Reading the interface of a nanobody against a NifU family protein

The target is a NifU family protein from Erysipelotrichaceae, possibly a single domain of it: MNEKKVEKVLDKIRPYIQRDGGDVTLDHLQDDIAYVRFHGACVGCMSLDATFYGGIRDLLLEELPQLRDVRIISDNMY

The starting binder is a 114-residue nanobody (VHH): QVQLQESGGGLVQAGGSLRLSCAASGSISHILNMGWYRQAPGKQREFVAISLGDLLSYAGSVKGRFTISRDNAKNTVYLQMNSLEPEDTAVYYCNVYVNRRGYWGQGTQVTVSA

In silico complex, binder last:
């Protein structure tokens, strides 16, 4: 699995995250696990619903079946 | 405030079809994603399908049988379920992320008899 494939899928979801005042980036790949970071005051200031994060994780795993897992890293506000 | 109304569940024989609907109403300014989950007795809730804009994704167990769709003018998400199997028996939950908050429907029972 390479980072460019993960970035292609993230590019499809990123505009929707940005409309909510946030952003999403690939932090790194390790052992076919994608570590994905969410950014932004709205994302960090409002408790994101665990279902929202789970939904994004499930989507990424279905679109990128070579991944073993997707792990979500929430950015701290400071 | 956002309200969700689910409909379309029921009893069906194996091989049959059902269409679930979930309509969001109230003060809706921004819908991010809409999706479906299900929970069978004694099991954890599991992912079924999600729509994030025009990006659609499905759990492997339902690919080719279920189709998620949206009517953005009505703020409604659908799940067309074809070729139903007894293993699809569960309470199906609509989930939406709208106005930067997650909402769940109350659930609708789908029962597939052999």
């Amino acid at each position: 699995m390479n980072e460019k494939k993960v970035e292609k899928v993230l590019d499809k979801i990123r505009p929707y995250i940005q409309r909510d005042g946030g952003d999403v980036t690939l932090d790194h790949l390790q052992d076919d696990i994608a570590y994905v970071r969410f950014h932004g005051a709205c994302v960090g200031c409002m408790s994101l619903d665990a279902t929202f994060y789970g939904g994004i994780r499930d989507l990424l795993l279905e679109e990128l079946p070579q991944l073993r897992d997707v792990r979500i890293i929430s950015d701290n506000m400071y | 405030q956002v309200q969700l109304q689910e409909s379309g569940g029921g009893l069906v024989q194996a091989g049959g079809s059902l269409r679930l609907s979930c309509a969001a109403s109230g003060s809706i300014s921004h819908i991010l994603n809409m999706g479906w989950y299900r929970q069978a007795p004694g099991k954890q809730r599991e992912f079924v399908a999600i729509s994030l804009g025009d990006l659609l994704s499905y759990a492997g167990s339902v690919k080719g049988r279920f189709t998620i769709s949206r009517d953005n003018a009505k703020n409604t998400v659908y799940l067309q379920m074809n070729s139903l199997e007894p293993e699809d028996t569960a309470v199906y939950y609509c989930n939406v992320y709208v106005n930067r908050r997650g909402y769940w429907g109350q659930g609708t029972q789908v029962t597939v008899s052999a």

The site is mostly helical. One stretch of the target supplies Lys12, Ile13, Tyr16, Arg19 and Asp20, and another supplies Thr51, Phe52, Gly55 and Leu59, bordered by the acidic Asp58, Glu62 and Glu63. Numbering runs sequentially along each chain and follows no antibody scheme. Every structure and effect here is computed, with no experimental confirmation. Each mutant is built on and compared with the current lead, initially the starting design.

The His30Asn/Ile31Pro/Gly53Asp/Arg100Gly mutant, modelled with the target, is seemingly a weaker binder. In the lead, His30 and Arg100 both hydrogen bond to target Asp20, while Ile31 and Gly53 make little or no contact. Losing that hold on Asp20 could matter, but the mutant has no reliable pose, and no single substitution can be blamed.

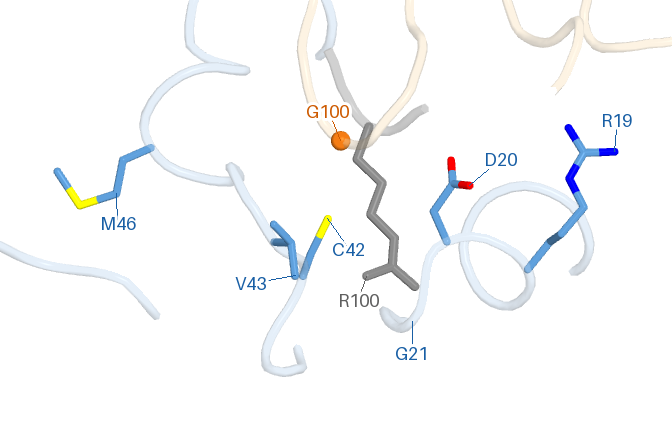
Arg100Gly near target Arg19, Asp20 and Cys42, with the old side chain gray, the new one orange and target residues blue. Only one of the repeated predictions is pictured each time, with dashes for its possible hydrogen bonds; the text follows the consensus of the predictions, so the two can differ.

For Leu32Asn, the predicted binding outlook is negative. Leu32 in CDR1 rests against target Tyr16 and Phe52. Where the asparagine would sit is uncertain, but a polar amide is probably a poor replacement for a hydrocarbon against aromatic rings.

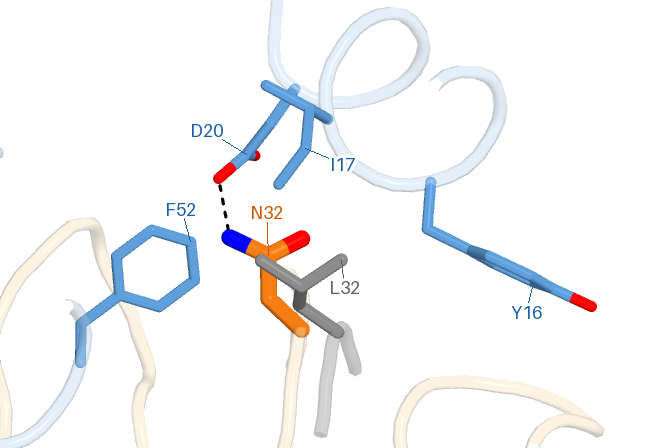
Leu32Asn beside target Tyr16, Ile17 and Phe52.

If Leu52Tyr goes ahead, the current lead is expected to remain the better binder. Leu52 in CDR2 fits against target Ile13, Tyr16 and Leu59. Tyrosine may be too long and rigid for that hydrophobic patch, although the model is too unsure to show a clash.

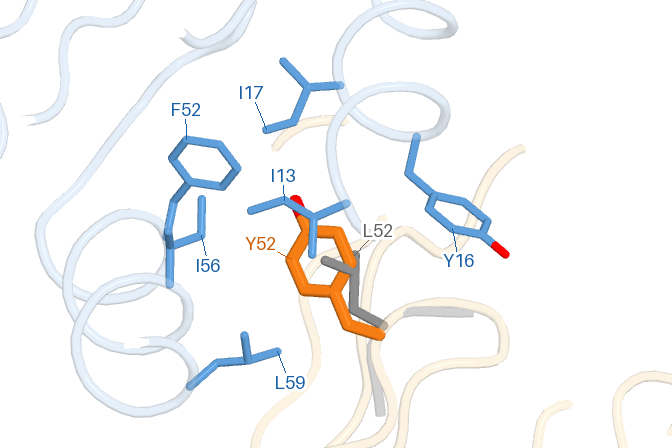
Leu52Tyr among target Ile13, Tyr16 and Leu59.

Swap in Ser57Pro and predicted binding ends up weaker. The binder's Ser57 touches target Leu59. Proline removes both a hydroxyl and a backbone NH and could distort this end of CDR2, though without a dependable complex that is only an inference.

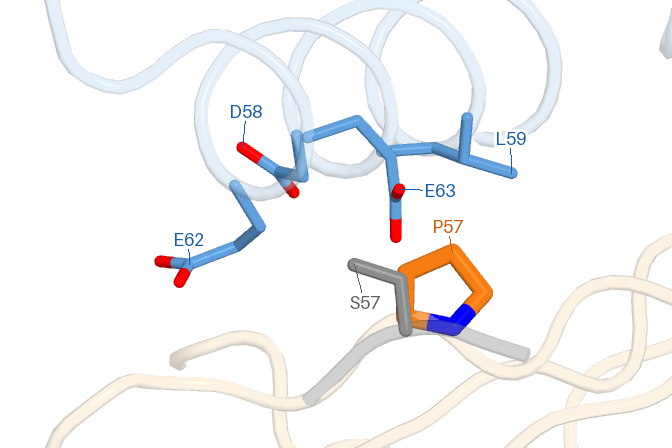
Ser57Pro, laid onto the earlier design's pose, near target Leu59, Glu62 and Glu63.

The computed consequence of Gly102Arg is weakened binding. Gly102 in CDR3 only grazes target Asp49, and the mutant cannot be placed with confidence, so the contacts do not explain this result. A nearby acid is evidently no guarantee that arginine will help.

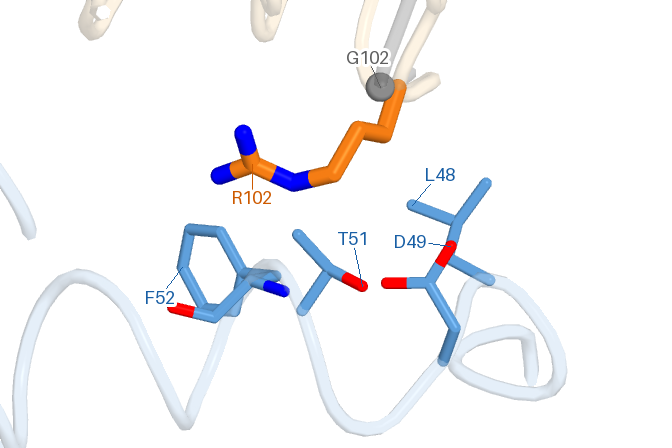
Gly102Arg near target Asp49, Thr51 and Phe52.

Leu55Ala is worth a look, because it is predicted to impair binding. The binder's Leu55 lies against target Lys12 and Leu59. The mutant's contacts are unresolved, but a methyl group is presumably too short to cover the same surface.

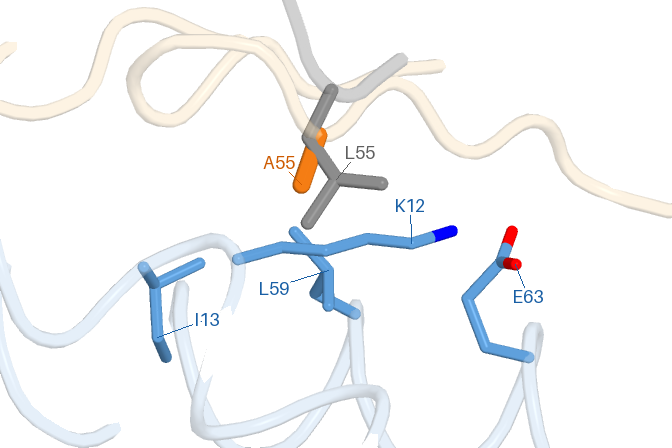
Leu55Ala beside target Lys12 and Leu59.

The Ile50Val/Leu52Val/Leu55Asp/Ser57Arg mutant appears in modelling to be a weaker binder. All the original CDR2 side chains here touch target Leu59, and Ile50 also covers target Gly55. Shortening some and charging others plausibly erodes this hydrophobic cluster, but no trustworthy pose emerges and the effects cannot be separated.

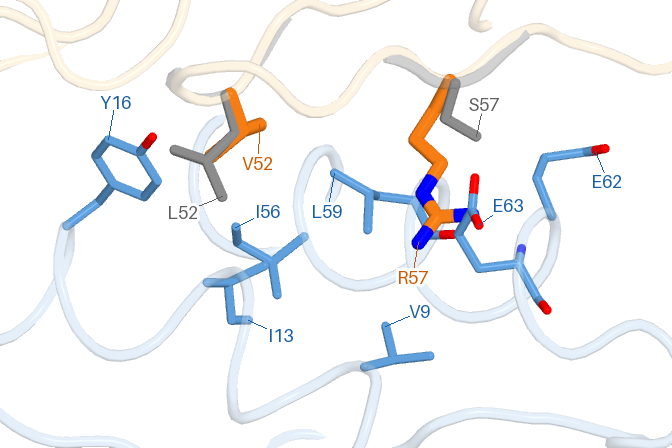
Ser57Arg and Leu52Val, laid onto the earlier design's pose, near target Ile13, Tyr16, Leu59 and Glu63.

With Tyr97Ile, the computed outlook for binding is unfavorable. Tyr97 in CDR3 leans on target Phe52. The isoleucine's position is unclear, but a shorter, branched side chain probably cannot reproduce the contact between rings.

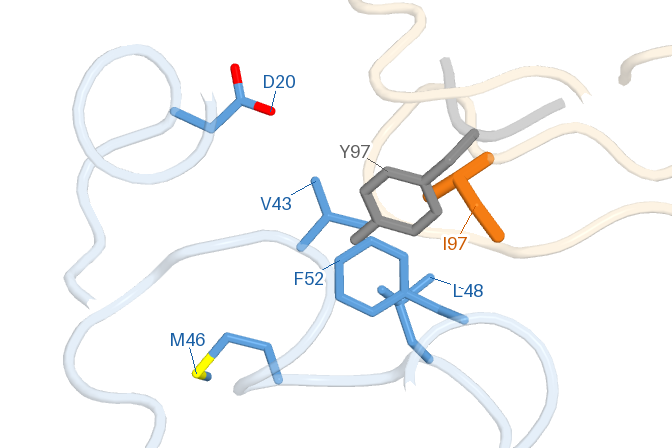
Tyr97Ile near target Met46, Leu48 and Phe52.

If Asn33Phe goes in, the current lead is predicted to be outperformed by a wide margin. Asn33 in CDR1 hardly reaches target Phe52, whereas phenylalanine packs against Thr51, Phe52 and Gly55. Glycine leaves a hollow on a helix surface, and the ring likely fills it. Elsewhere, binder Tyr37 meets target Asp58, binder Asp54 adds a hydrogen bond to target Tyr16, and binder Ser57 shifts from target Leu59 to Glu63, while binder Leu55 loses touch with target Lys12. This mutant becomes the current lead.

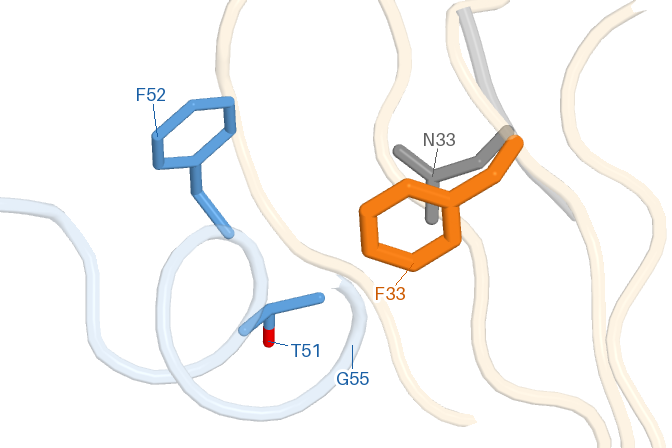
Asn33Phe against target Thr51, Phe52 and Gly55.

Swap in His30Tyr and the nanobody ends up a stronger predicted binder. His30 hydrogen bonds to target Asp20. Tyrosine gives up that bond but lies along Arg19 and Asp20 and hydrogen bonds to the backbone of target Tyr16, so its longer reach seems useful. Binder Arg100 also gains a salt bridge to Asp20 and contact with target Cys42. Tyr30 is carried forward alongside Phe33.

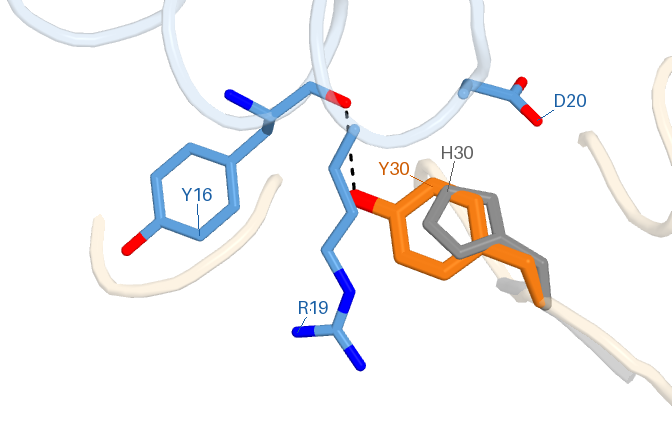
His30Tyr beside target Tyr16, Arg19 and Asp20.

The modelled consequence of Ser57Thr/Asn95Thr/Asn99Asp/Arg100His is strengthened binding. Thr57 keeps serine's hydrogen bond to target Glu63 and, with an extra methyl, also touches Leu59 and Glu62. His100 trades arginine's salt bridge with target Asp20 for a hydrogen bond, while still engaging that residue's backbone and Cys42. Thr95 gives up a hydrogen bond to target Thr51 as binder Trp104 gains one, and position 99 has no steady contact either way. The packing at 57 is a plausible contributor, but credit belongs to the set, and all four enter the current lead.

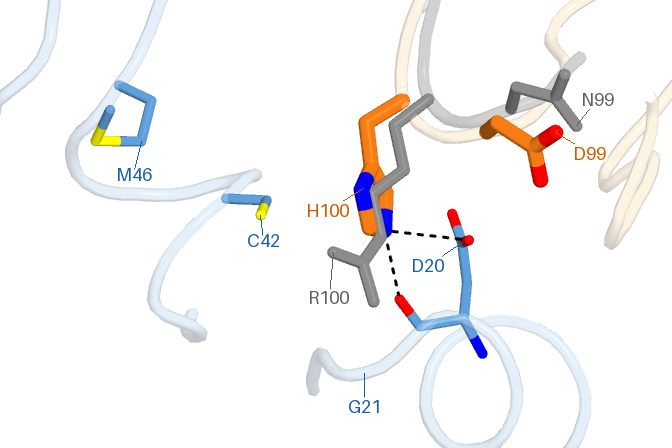
Arg100His and Asn99Asp, shown with target Asp20, Gly21, Cys42 and Met46.

Phe33Leu deserves a look, because it sharply impairs predicted binding. Leucine keeps the contact with target Gly55 but loses Thr51 and Phe52. Its CDR1 neighbors change too: Tyr30 loses its bond to the target Tyr16 backbone, and Leu32 leaves target Ile17. Hydrophobicity alone seems insufficient without the ring's breadth, so Phe33 stays.

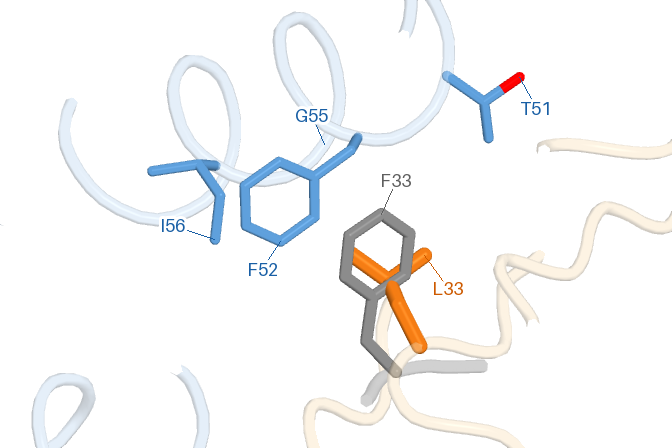
Phe33Leu against target Thr51, Phe52, Gly55 and Ile56.

The Tyr30Asn/Gly53Asp/Thr95Asn/His100Arg mutant, modelled in the complex, looks like a far weaker binder. Asn30 hydrogen bonds to target Asp20 but lacks tyrosine's packing and its bond to Tyr16. Arg100 keeps only the bond to the Asp20 backbone. Asp53 now touches target Tyr16, while the neighboring binder Asp54 loses its backbone bond to that residue. Asn95 regains its bond to target Thr51, which apparently cannot offset the combined losses.

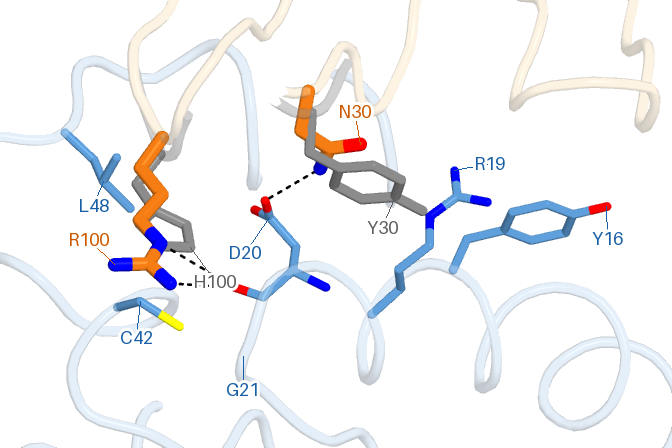
His100Arg and Tyr30Asn near target Tyr16, Arg19, Asp20 and Cys42.

For Phe33Tyr, the predicted binding outlook is negative, though less so than for leucine. Tyrosine still meets target Phe52 and hydrogen bonds to the Thr51 backbone, but no longer packs against Thr51 or Gly55. Accommodating the hydroxyl probably costs the ring its close fit.

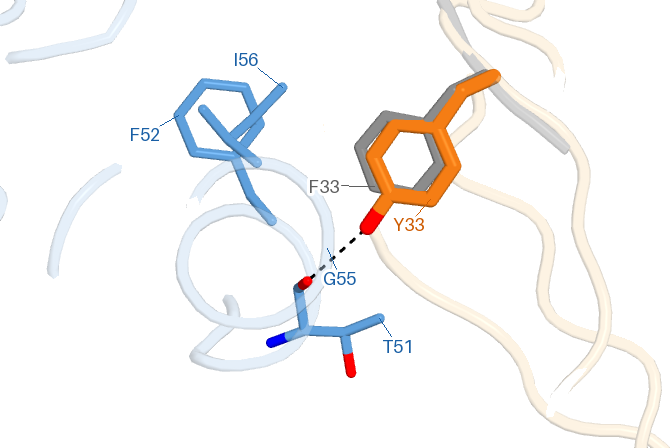
Phe33Tyr beside target Thr51, Phe52 and Gly55.

If Ile50Val/Leu55Arg/Thr57Trp/Thr95Trp goes ahead, the current lead is expected to be much the better binder. Val50 loses target Gly55, and Arg55 leaves target Leu59 while bringing a positive charge close to target Lys12. Both tryptophans touch more of the target than the threonines do, yet binder Phe33 loses target Thr51, and binder Tyr30 and Leu32 also shed contacts. Charge repulsion and bulk that unseats CDR1 are both possible causes.

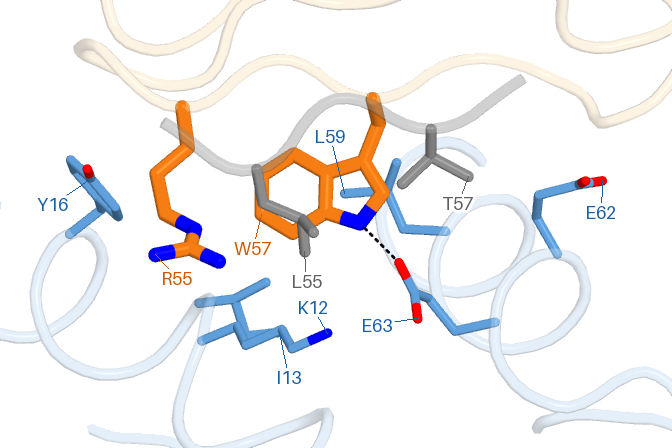
Thr57Trp and Leu55Arg near target Lys12, Tyr16, Leu59 and Glu63.

Swap in Thr57Asn and computed binding ends up far weaker. Asparagine keeps the hydrogen bond to target Glu63 and adds one to the Leu59 backbone, but stops packing against either residue. Binder Asp54 also loses a hydrogen bond to target Tyr16. This suggests that threonine's compact packing matters more here than an extra polar contact.

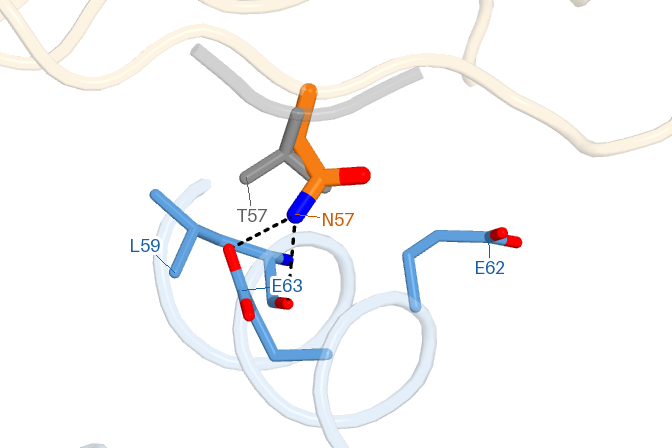
Thr57Asn beside target Leu59, Glu62 and Glu63.

The best design overall carries His30Tyr/Asn33Phe/Ser57Thr/Asn95Thr/Asn99Asp/Arg100His, has a confidently modelled interface, and is predicted to bind far better than the start. Its sequence is: QVQLQESGGGLVQAGGSLRLSCAASGSISYILFMGWYRQAPGKQREFVAISLGDLLTYAGSVKGRFTISRDNAKNTVYLQMNSLEPEDTAVYYCTVYVDHRGYWGQGTQVTVSA

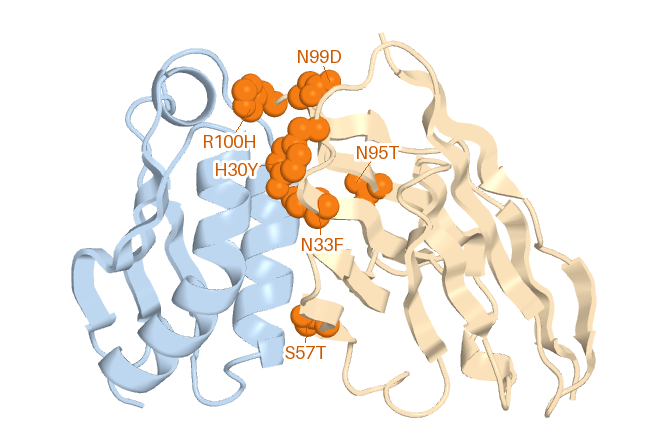
The whole final complex, with the target pale blue, the binder pale orange and the side chains that differ from the start as orange spheres.

For this target, the predictions favor a closely fitted hydrophobic center with hydrogen bonds around it. The clearest preference is phenylalanine at binder position 33, over target Thr51, Phe52 and Gly55, where asparagine, leucine and tyrosine all fare worse. Binder leucines 32, 52 and 55, together with Ile50, cover the surface around target Tyr16 and Leu59, and binder Tyr97 supplies another ring against target Phe52.

At the edges, the models favor tyrosine at binder position 30, along target Arg19 and Asp20, and a compact threonine at 57, beside target Leu59 and Glu63. Binder His100 suits target Asp20, though it is only tested alongside other substitutions. The framework takes part too, with Tyr37 and Phe47 at the acidic border and Trp104 on target Thr51. The predictions argue against shrinking the central side chains, a polar amide at 32, extra bulk at 52, proline at 57, arginine at 102 and, less certainly, positive charge near target Lys12. At binder positions 33 and 57, they favor keeping snug packing over trading it for another hydrogen bond.